Mutations in a minibinder against a Rikenella DUF4251 domain-containing protein

The starting design is a helical minibinder of 91 residues, modelled against the strands and neighbouring loops of a DUF4251 domain-containing protein from Rikenella. All structures and outcomes here come from computational prediction, not from measurements of binding.

Target sequence: MKTKILLWGLVLGLVLTAAHADSGSRRSARQAQRAAEAAATARTVDSILTARRFLFVPTRVVTQMPGMSYVTLSTYYEVAVTPDSLVCSLPYYGYVYNTILDPDRSPFYFTALKPVIRQEGVPSGKQKAWVTVEAREPYNRRNYALTFEVFDNASASLTVQGTGTQRLQFLGNLFPIPAGEPAAINPPIR

Starting design: SMTLAEYLALRGLDSEEDREAAERFEEAVKGLSPEEISEYLNGEQDRTPRRIDEGELDDDEFRRAERLLQIIFLAFRFYQLKHNKRFKYRQ

Predicted complex (target, then binder):
């Protein structure tokens, strides 16, 4: 009788102790998971920069208007960088800053082949990498210079300029371009 | 056939919050035409940028809003690829 009561009390005590440890372990596991996700993102960023294969998706364009540092973009734009091509689909924000042009009319709506891609630095915490992409658009014979400033959380800014264009800066993020996926959606066609 | 959540995971967006947003979007756009999908995603984007406006968000809220914008824009790409069609831009 007494031995059976002691065994049940032991079992109940172990269950309660495990529940407390389990609660503290869940908080520690959640924090460890967030750190692992950040590390995985940093590895992905390093991988796509090393491979020279990435998609930039802007969310904002920087303006020079007083009282407004940037404009949030109202739709989807992209820049696809691969060793074989640079496909750019960005709005153009002219001198007056009153209108973001339709991509079909933008001088930043083009395809160039065999871009020259260089990287300076490695993104780590507050340190950024600079990735420069230089290419010539063959139809209009316009030269383009793109500079990405990339952090290890995939946050990036892009400065883009073509011959005879203004220089624009976009804020956004980098993403992988998986094998088998088109580098760009409906790339500009001559 | 790939889901939006699987598509986002290929981009490193595979947290529980990311999957929940993707599932919400997929349910909301089920059976919709490409034009209706575009309208839905534009609506989500409009609500998100207003939350990011200066001084309205703390750092955590701002990061979550930026993450949601990434998901919305990748959803635009996903559905355009799926329908082999570029969505019309909003004026």
């Amino acid at each position: 009788m007494k031995t059976k009561i002691l065994l049940w009390g032991l079992v109940l005590g172990l269950v309660l102790t495990a529940a407390h440890a389990d609660s503290g372990s869940r908080r520690s596991a959640r924090q460890a998971q967030r750190a692992a996700e950040a590390a995985a993102t940093a590895r992905t960023v390093d991988s796509i920069l090393t491979a020279r294969r990435f998609l930039f998706v802007p969310t904002r364009v920087v303006t020079q208007m007083p009282g407004m540092s940037y404009v949030t973009l109202s739709t989807y734009y992209e820049v696809a960088v691969t060793p074989d091509s640079l496909v750019c689909s960005l709005p153009y924000y002219g001198y007056v800053y009153n209108t973001i042009l339709d991509p079909d009319r933008s001088p930043f709506y083009f395809t160039a082949l065999k871009p020259v891609i260089r990287q300076e630095g490695v993104p780590s915490g507050k340190q950024k990498a600079w990735v420069t992409v230089e290419a010539r658009e063959p139809y209009n014979r316009r030269n383009y210079a793109l500079t990405f400033e990339v952090f290890d959380n995939a946050s990036a800014s892009l400065t883009v300029q073509g011959t005879g264009t203004q220089r624009l800066q976009f804020l956004g993020n980098l993403f992988p371009i998986p094998a088998g996926e088109p580098a760009a959606i409906n790339p500009p066609i001559r | 056939s790939m889901t939006l959540a699987e598509y986002l995971a290929l981009r490193g967006l595979d947290s529980e919050e990311d999957r929940e947003a993707a599932e919400r979007f997929e349910e909301a756009v089920k059976g919709l035409s490409p034009e209706e999908i575009s309208e839905y995603l534009n609506g989500e984007q409009d609500r998100t940028p207003r939350r990011i406006d200066e001084g309205e968000l703390d750092d955590d809220e701002f990061r979550r809003a930026e993450r949601l914008l990434q998901i919305i824009f990748l959803a635009f790409r996903f559905y355009q690829l799926k329908h082999n069609k570029r969505f019309k831009y909003r004026q």

Binder helix 4 lays Gln70, Phe73 and Leu74 on a target surface formed by Val57, Thr59, Tyr76 and Phe175. Further along that helix, Arg77, Gln80 and Leu81 meet the target's C-terminal loop, which binder helix 1 also reaches through Tyr7, Leu10 and Arg11. Helix 3 lies beside target Leu73 and Ser74. Each design below is made from the best design so far and compared with it.

1. Arg77Glu has a negative predicted effect. In helix 4, binder Arg77 forms salt bridges with target Glu78 and Glu181, hydrogen-bonds to the Pro182 backbone, and rests against Leu55, Tyr76 and Ile185. The mutant cannot be placed reliably on the target, plausibly because a glutamate here would face two negative charges. The starting design is kept.

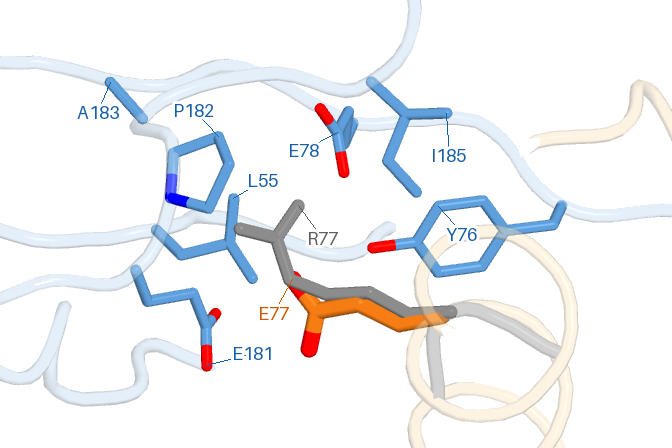
Arg77Glu overlaid on the earlier pose, with the old side chain gray, the new one orange, and target residues including Tyr76, Glu78 and Glu181 blue. Only one of the repeated predictions is pictured each time, with dashes for its possible hydrogen bonds; some don't hold up in repeat predictions, and the text doesn't count them.

2. Arg11Glu with Gln80Met gives a predicted loss. Binder Arg11 in helix 1 pairs with target Glu181 and lies against Pro176 and Pro178, while Gln80 in helix 4 contacts target Ile185. The mutant's position is uncertain. Repulsion from Glu181 is a reasonable explanation, but the two mutations cannot be separated, and neither is retained.

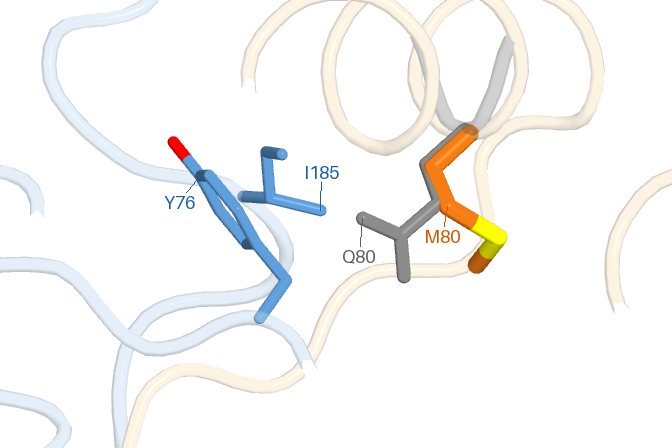
Gln80Met overlaid on the earlier pose, beside target Tyr76 and Ile185.

3. Ser15His with Pro49Val produces a large predicted gain. Neither original residue contacts the target consistently. His15, in a binder loop, now lies against target Gln33 and Glu37 and hydrogen-bonds to both, while Val49 in helix 3 meets target Thr72. Removing a proline may also steady that helix. Packing is lost between binder Arg11 and target Pro176, and between binder Arg86 and target Tyr109. Each mutation's share of the gain is unknown, and both are carried forward.

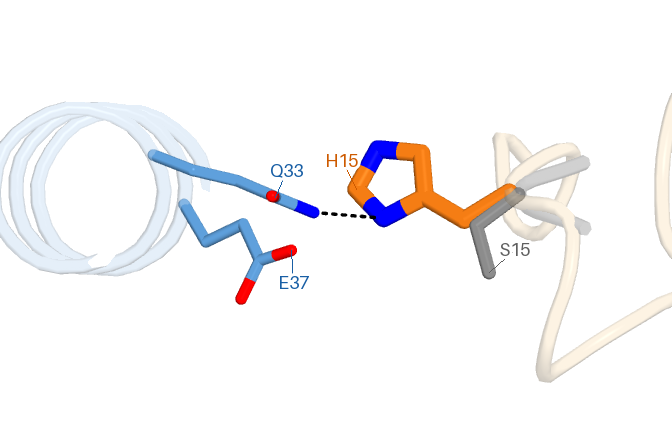
Ser15His with target Gln33 and Glu37, the earlier binder overlaid on the new pose.

4. With Asp53Leu, the modelled interface deteriorates sharply. Binder Asp53 in helix 3 forms a salt bridge with target Arg60, and the mutant has no dependable placement. Leucine is similar in size and branching but has no charge or side-chain hydrogen bonds, which suggests that the polar group matters here. Aspartate stays.

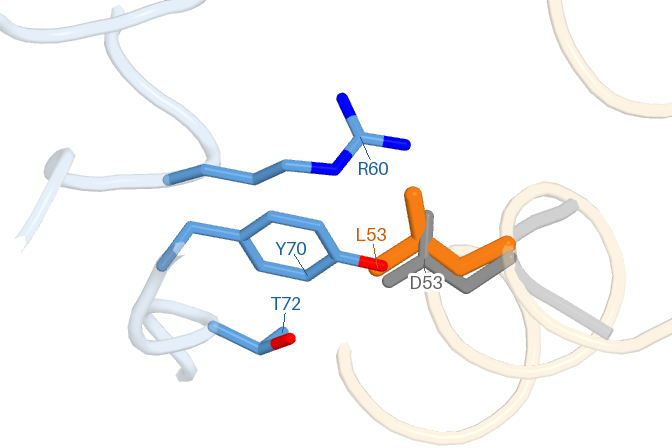
Asp53Leu overlaid on the earlier pose, near target Arg60, Tyr70 and Thr72.

5. Asn42Leu with Asp53Met, both in helix 3, brings a large predicted loss. Binder position 42 loses a marginal contact with target Ser74, and Met53 rests on target Thr72 instead of pairing with Arg60. The binder shifts, bringing its Leu10 and Arg11 against target Pro178 and Pro176. Loss of the aspartate is the likelier cause, given design 4, although Leu42 may contribute. Both mutations are dropped.

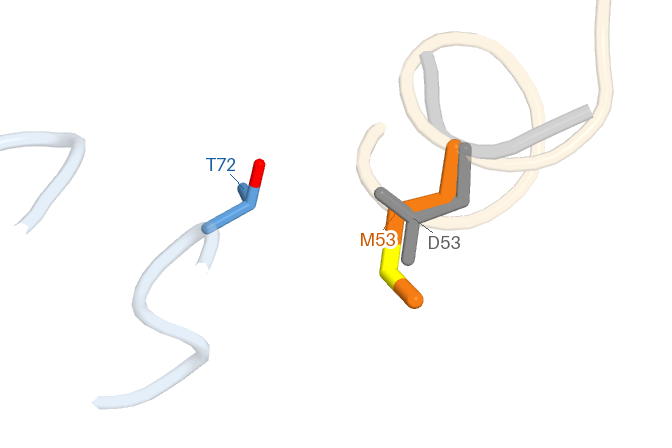
Asp53Met beside target Thr72, the earlier binder overlaid on the new pose.

6. For Arg86Ala with Gln91His, the predicted effect is negative. In the binder's C-terminal loop, Arg86 hydrogen-bonds to target Tyr109 and contacts Asn186, whereas the short alanine makes no lasting contact. Binder position 91 merely trades a glancing contact with target Asp102 for one with Leu101. The arginine's lost reach may explain the result, but it is not tested alone. Neither mutation is kept.

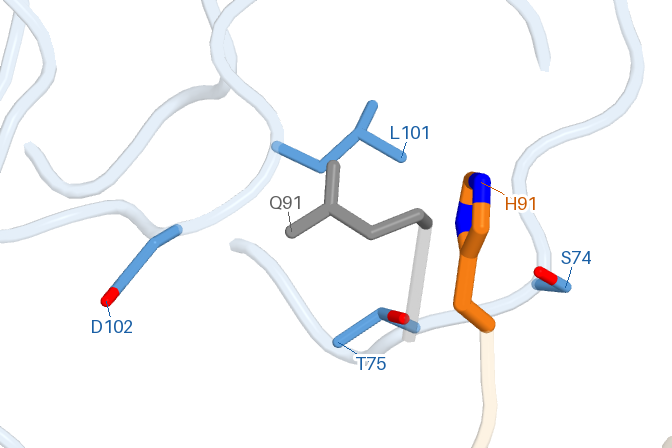
Gln91His with target Ser74, Thr75, Leu101 and Asp102.

7. Gln45Lys improves the modelled interface. In helix 3, binder Gln45 hydrogen-bonds to the backbone of target Leu73. Lysine bonds instead to the Ser74 backbone and lies against that residue, and binder Arg11 regains contact with target Pro176. The longer, flexible side chain may fit this target loop better. This becomes the best design so far.

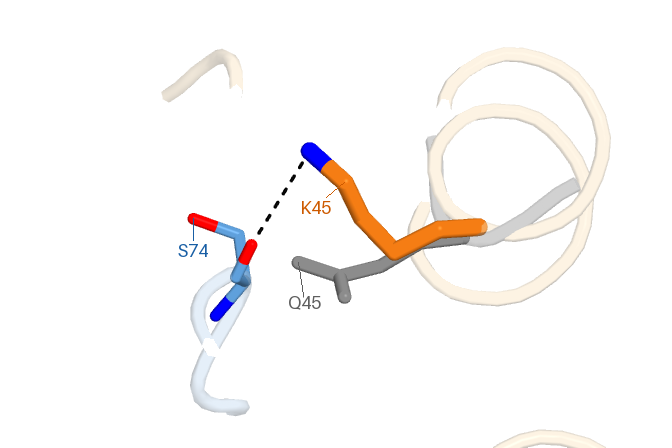
Gln45Lys beside target Ser74, the earlier binder overlaid on the new pose.

8. Phe73Tyr results in a predicted loss. Binder Phe73 in helix 4 nestles among target Val57, Thr59, Ser74, Thr75 and Tyr76. Tyrosine adds a hydrogen bond to the target Leu73 backbone but keeps only the Thr75 and Tyr76 packing, and binder Arg11 leaves target Pro176. Accommodating the hydroxyl appears to cost more in fit than the bond returns. Phenylalanine is retained.

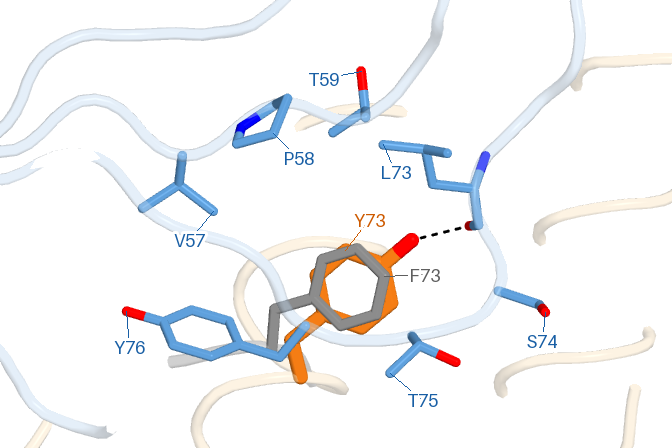
Phe73Tyr among target residues including Val57, Thr59, Leu73, Thr75 and Tyr76.

9. The predicted effect of Phe62Gln is negative. The ring of binder Phe62 in helix 4 lies against target Arg60, which glutamine only grazes. The hydrogen bond from binder Glu66 to target Thr59 also disappears. An aromatic face can associate favorably with arginine, and a neutral amide probably offers less. The mutation is set aside.

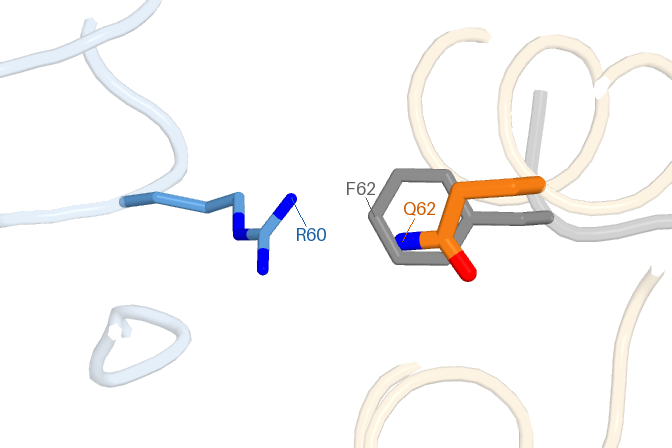
Phe62Gln beside target Arg60.

10. Gln70Leu leaves the prediction essentially unchanged. Binder Gln70 in helix 4 hydrogen-bonds to the target Val57 backbone and contacts Thr59, Asn173 and Phe175. Leucine loses the bond but packs against all four residues. Elsewhere, binder Arg77 and Leu81 lose contact with target Leu55 and Ile185, respectively. The added nonpolar contact may offset these losses. Glutamine remains.

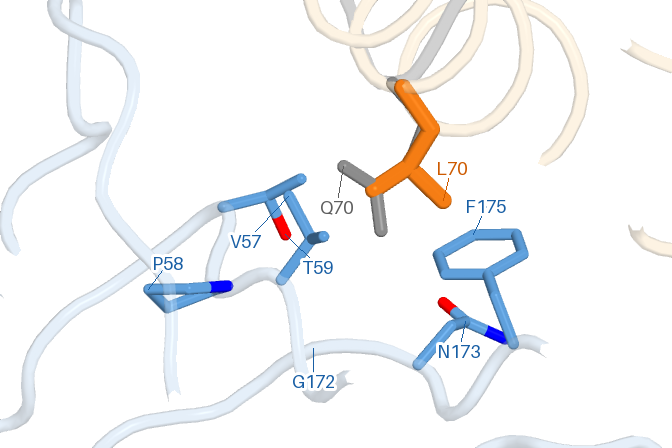
Gln70Leu among target residues including Val57, Thr59, Asn173 and Phe175.

11. Phe62Glu has a roughly neutral predicted effect. A salt bridge replaces the ring's contact with target Arg60, while binder Glu66 loses its packing against target Thr59. Together with design 9, this suggests that either an aromatic ring or a negative charge can engage Arg60, whereas a neutral amide does so less well. Phe62 is kept.

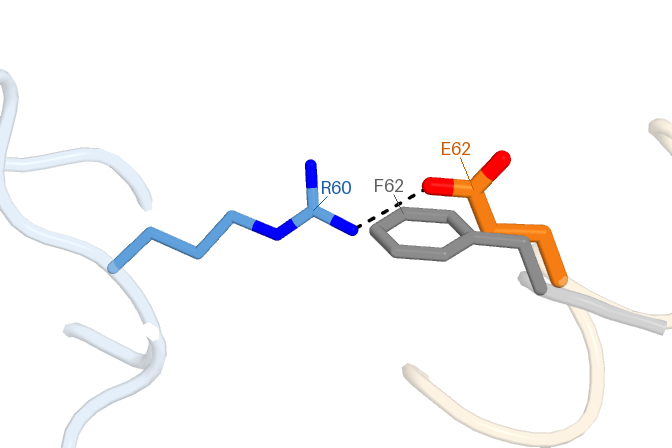
Phe62Glu beside target Arg60.

12. With Phe73Pro and Leu81Tyr, the modelled interface deteriorates greatly. Binder Pro73 keeps only target Val57 and Tyr76 from the ring's contacts, and Tyr81 keeps target Ile185 but loses Glu181 and Pro182. The binder moves: its Tyr7 and Arg11 part from target Glu181 and Pro176, and its Asp60 pairs with target Arg34, which also comes near the like-charged binder Arg63. Proline may distort helix 4 and tyrosine may crowd the target loop, but their effects are not separated. Both are discarded.

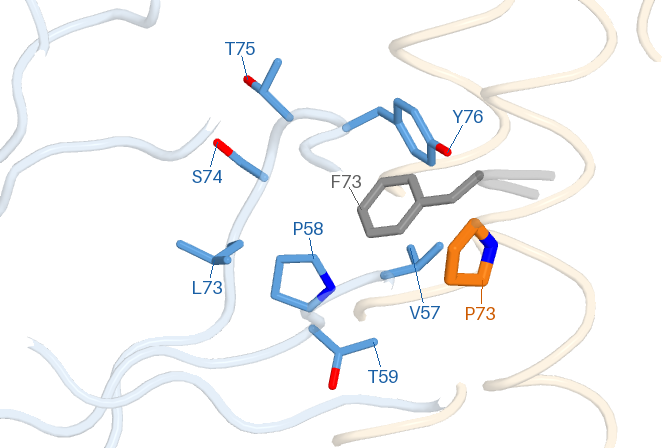
Phe73Pro among target residues including Val57, Thr59, Ser74 and Tyr76.

13. Arg11Leu yields a large predicted gain. Leucine in binder helix 1 preserves the arginine's contacts with target Phe175, Pro176 and Pro178 while giving up the salt bridge to Glu181. Binder Gln80 also regains target Ile185. A patch of phenylalanine and prolines probably suits a compact hydrophobic side chain better than a charged one, particularly as binder Tyr7 and Arg77 still engage Glu181. The mutation joins the best design so far.

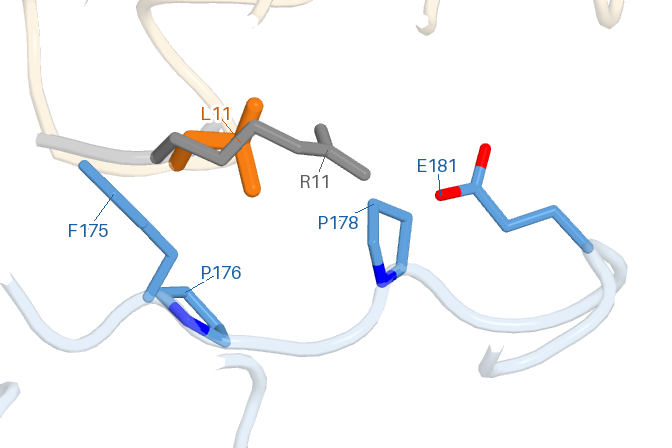
Arg11Leu with target Phe175, Pro176, Pro178 and Glu181.

14. Val49Ile with Arg77Leu has a negative predicted effect. Binder Ile49 contacts target Ser74 as well as Thr72. Binder Leu77, however, touches only target Tyr76, losing the salt bridges to Glu78 and Glu181 and the hydrogen bonds to Tyr76 and the Pro182 and Ala183 backbone. The binder repositions, separating its Tyr7 from target Glu181 and its Leu11 from target Phe175. The lost polar network is the likely cause, though Ile49 is not assessed alone. Neither mutation is carried forward.

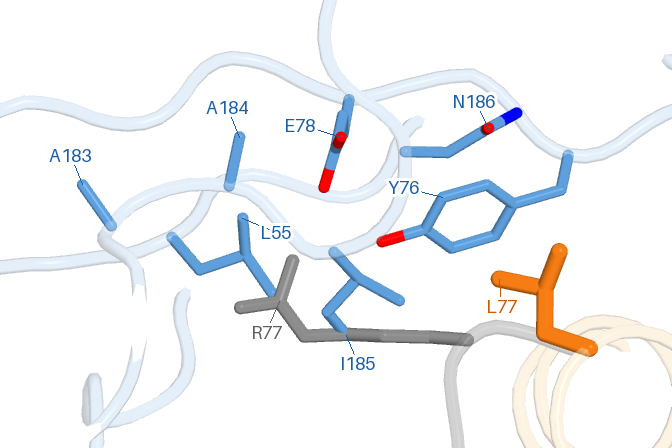
Arg77Leu among target residues including Leu55, Tyr76, Glu78 and Ile185.

15. Leu10Val makes no appreciable predicted difference. At this position in binder helix 1, both side chains only brush target Pro176 and Pro178, so shortening the residue presumably removes little of value. Leucine stays.

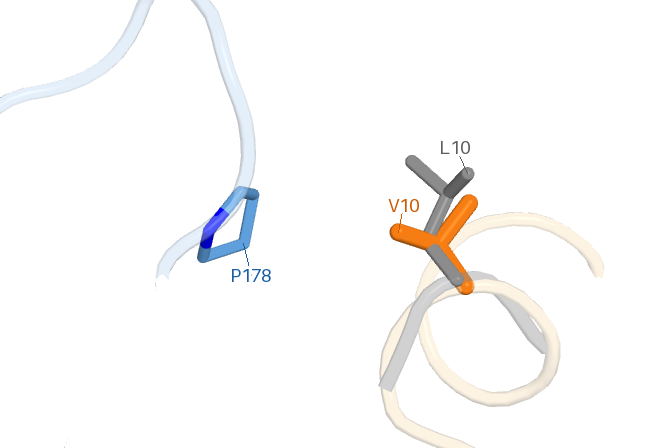
Leu10Val near target Pro178.

16. Arg77Gln with Tyr89Val leads to a predicted loss. Binder Gln77 rests on target Tyr76 but reproduces none of the arginine's salt bridges or hydrogen bonds. In the binder's terminal loop, Val89 contacts target Ser74 and Thr75 instead of Thr75 and Tyr76. Some packing is gained elsewhere, but binder Tyr7, Lys45 and Glu66 lose their polar links to target Glu181, Ser74 and Arg60, respectively. Polarity alone seems insufficient at position 77, although Val89 may share responsibility. Both mutations are dropped.

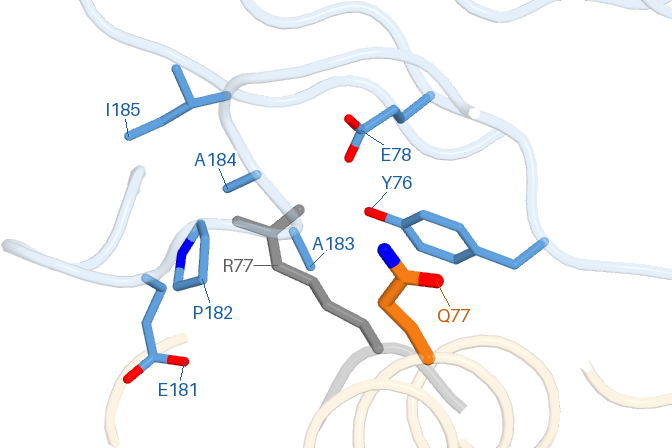
Arg77Gln among target residues including Tyr76, Glu78, Glu181 and Pro182.

The best design overall is design 13, which carries Arg11Leu, Ser15His, Gln45Lys and Pro49Val. It shows a large predicted gain over the starting design, and its interface is modelled with confidence.

Final design: SMTLAEYLALLGLDHEEDREAAERFEEAVKGLSPEEISEYLNGEKDRTVRRIDEGELDDDEFRRAERLLQIIFLAFRFYQLKHNKRFKYRQ

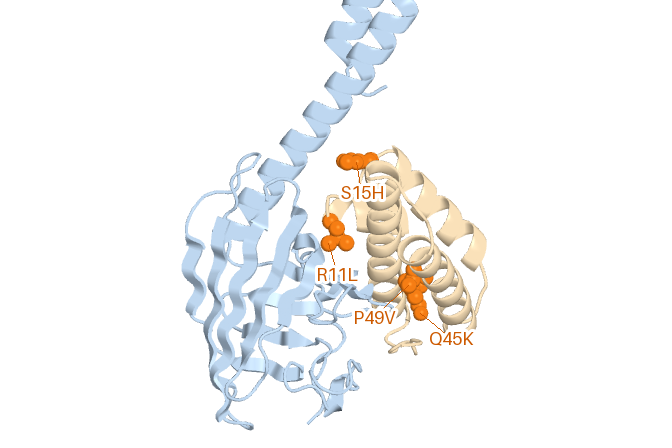
The whole final complex, with the target pale blue, the binder pale orange, and side chains that differ from the start as orange spheres.

The predictions favor a binder anchored by helix 4. Position 77 calls for arginine, whose length and positive charge suit target Glu78, Glu181 and the nearby loop backbone. Every design with glutamate, leucine or glutamine there fares worse, although only glutamate is tested alone. Position 73 favors phenylalanine, spanning the target surface from Val57 and Thr59 to Tyr76. Binder position 62 accepts a ring or an acid against target Arg60, while position 70 tolerates glutamine or leucine.

Around this anchor, the models prefer a hydrophobic leucine at binder position 11 against target Phe175, Pro176 and Pro178, and lysine at 45 against target Ser74. Binder His15 and Val49 are favored as a pair, reaching target Glu37 and Thr72. Position 53 favors aspartate, which pairs with target Arg60 in an earlier model and hydrogen-bonds to Thr72 in the final one, and binder Arg86 is probably worth preserving. The predictions argue against removing the charge at binder positions 77 or 53, placing tyrosine or proline at 73, using glutamine at 62 and, less certainly, introducing an acid at 11.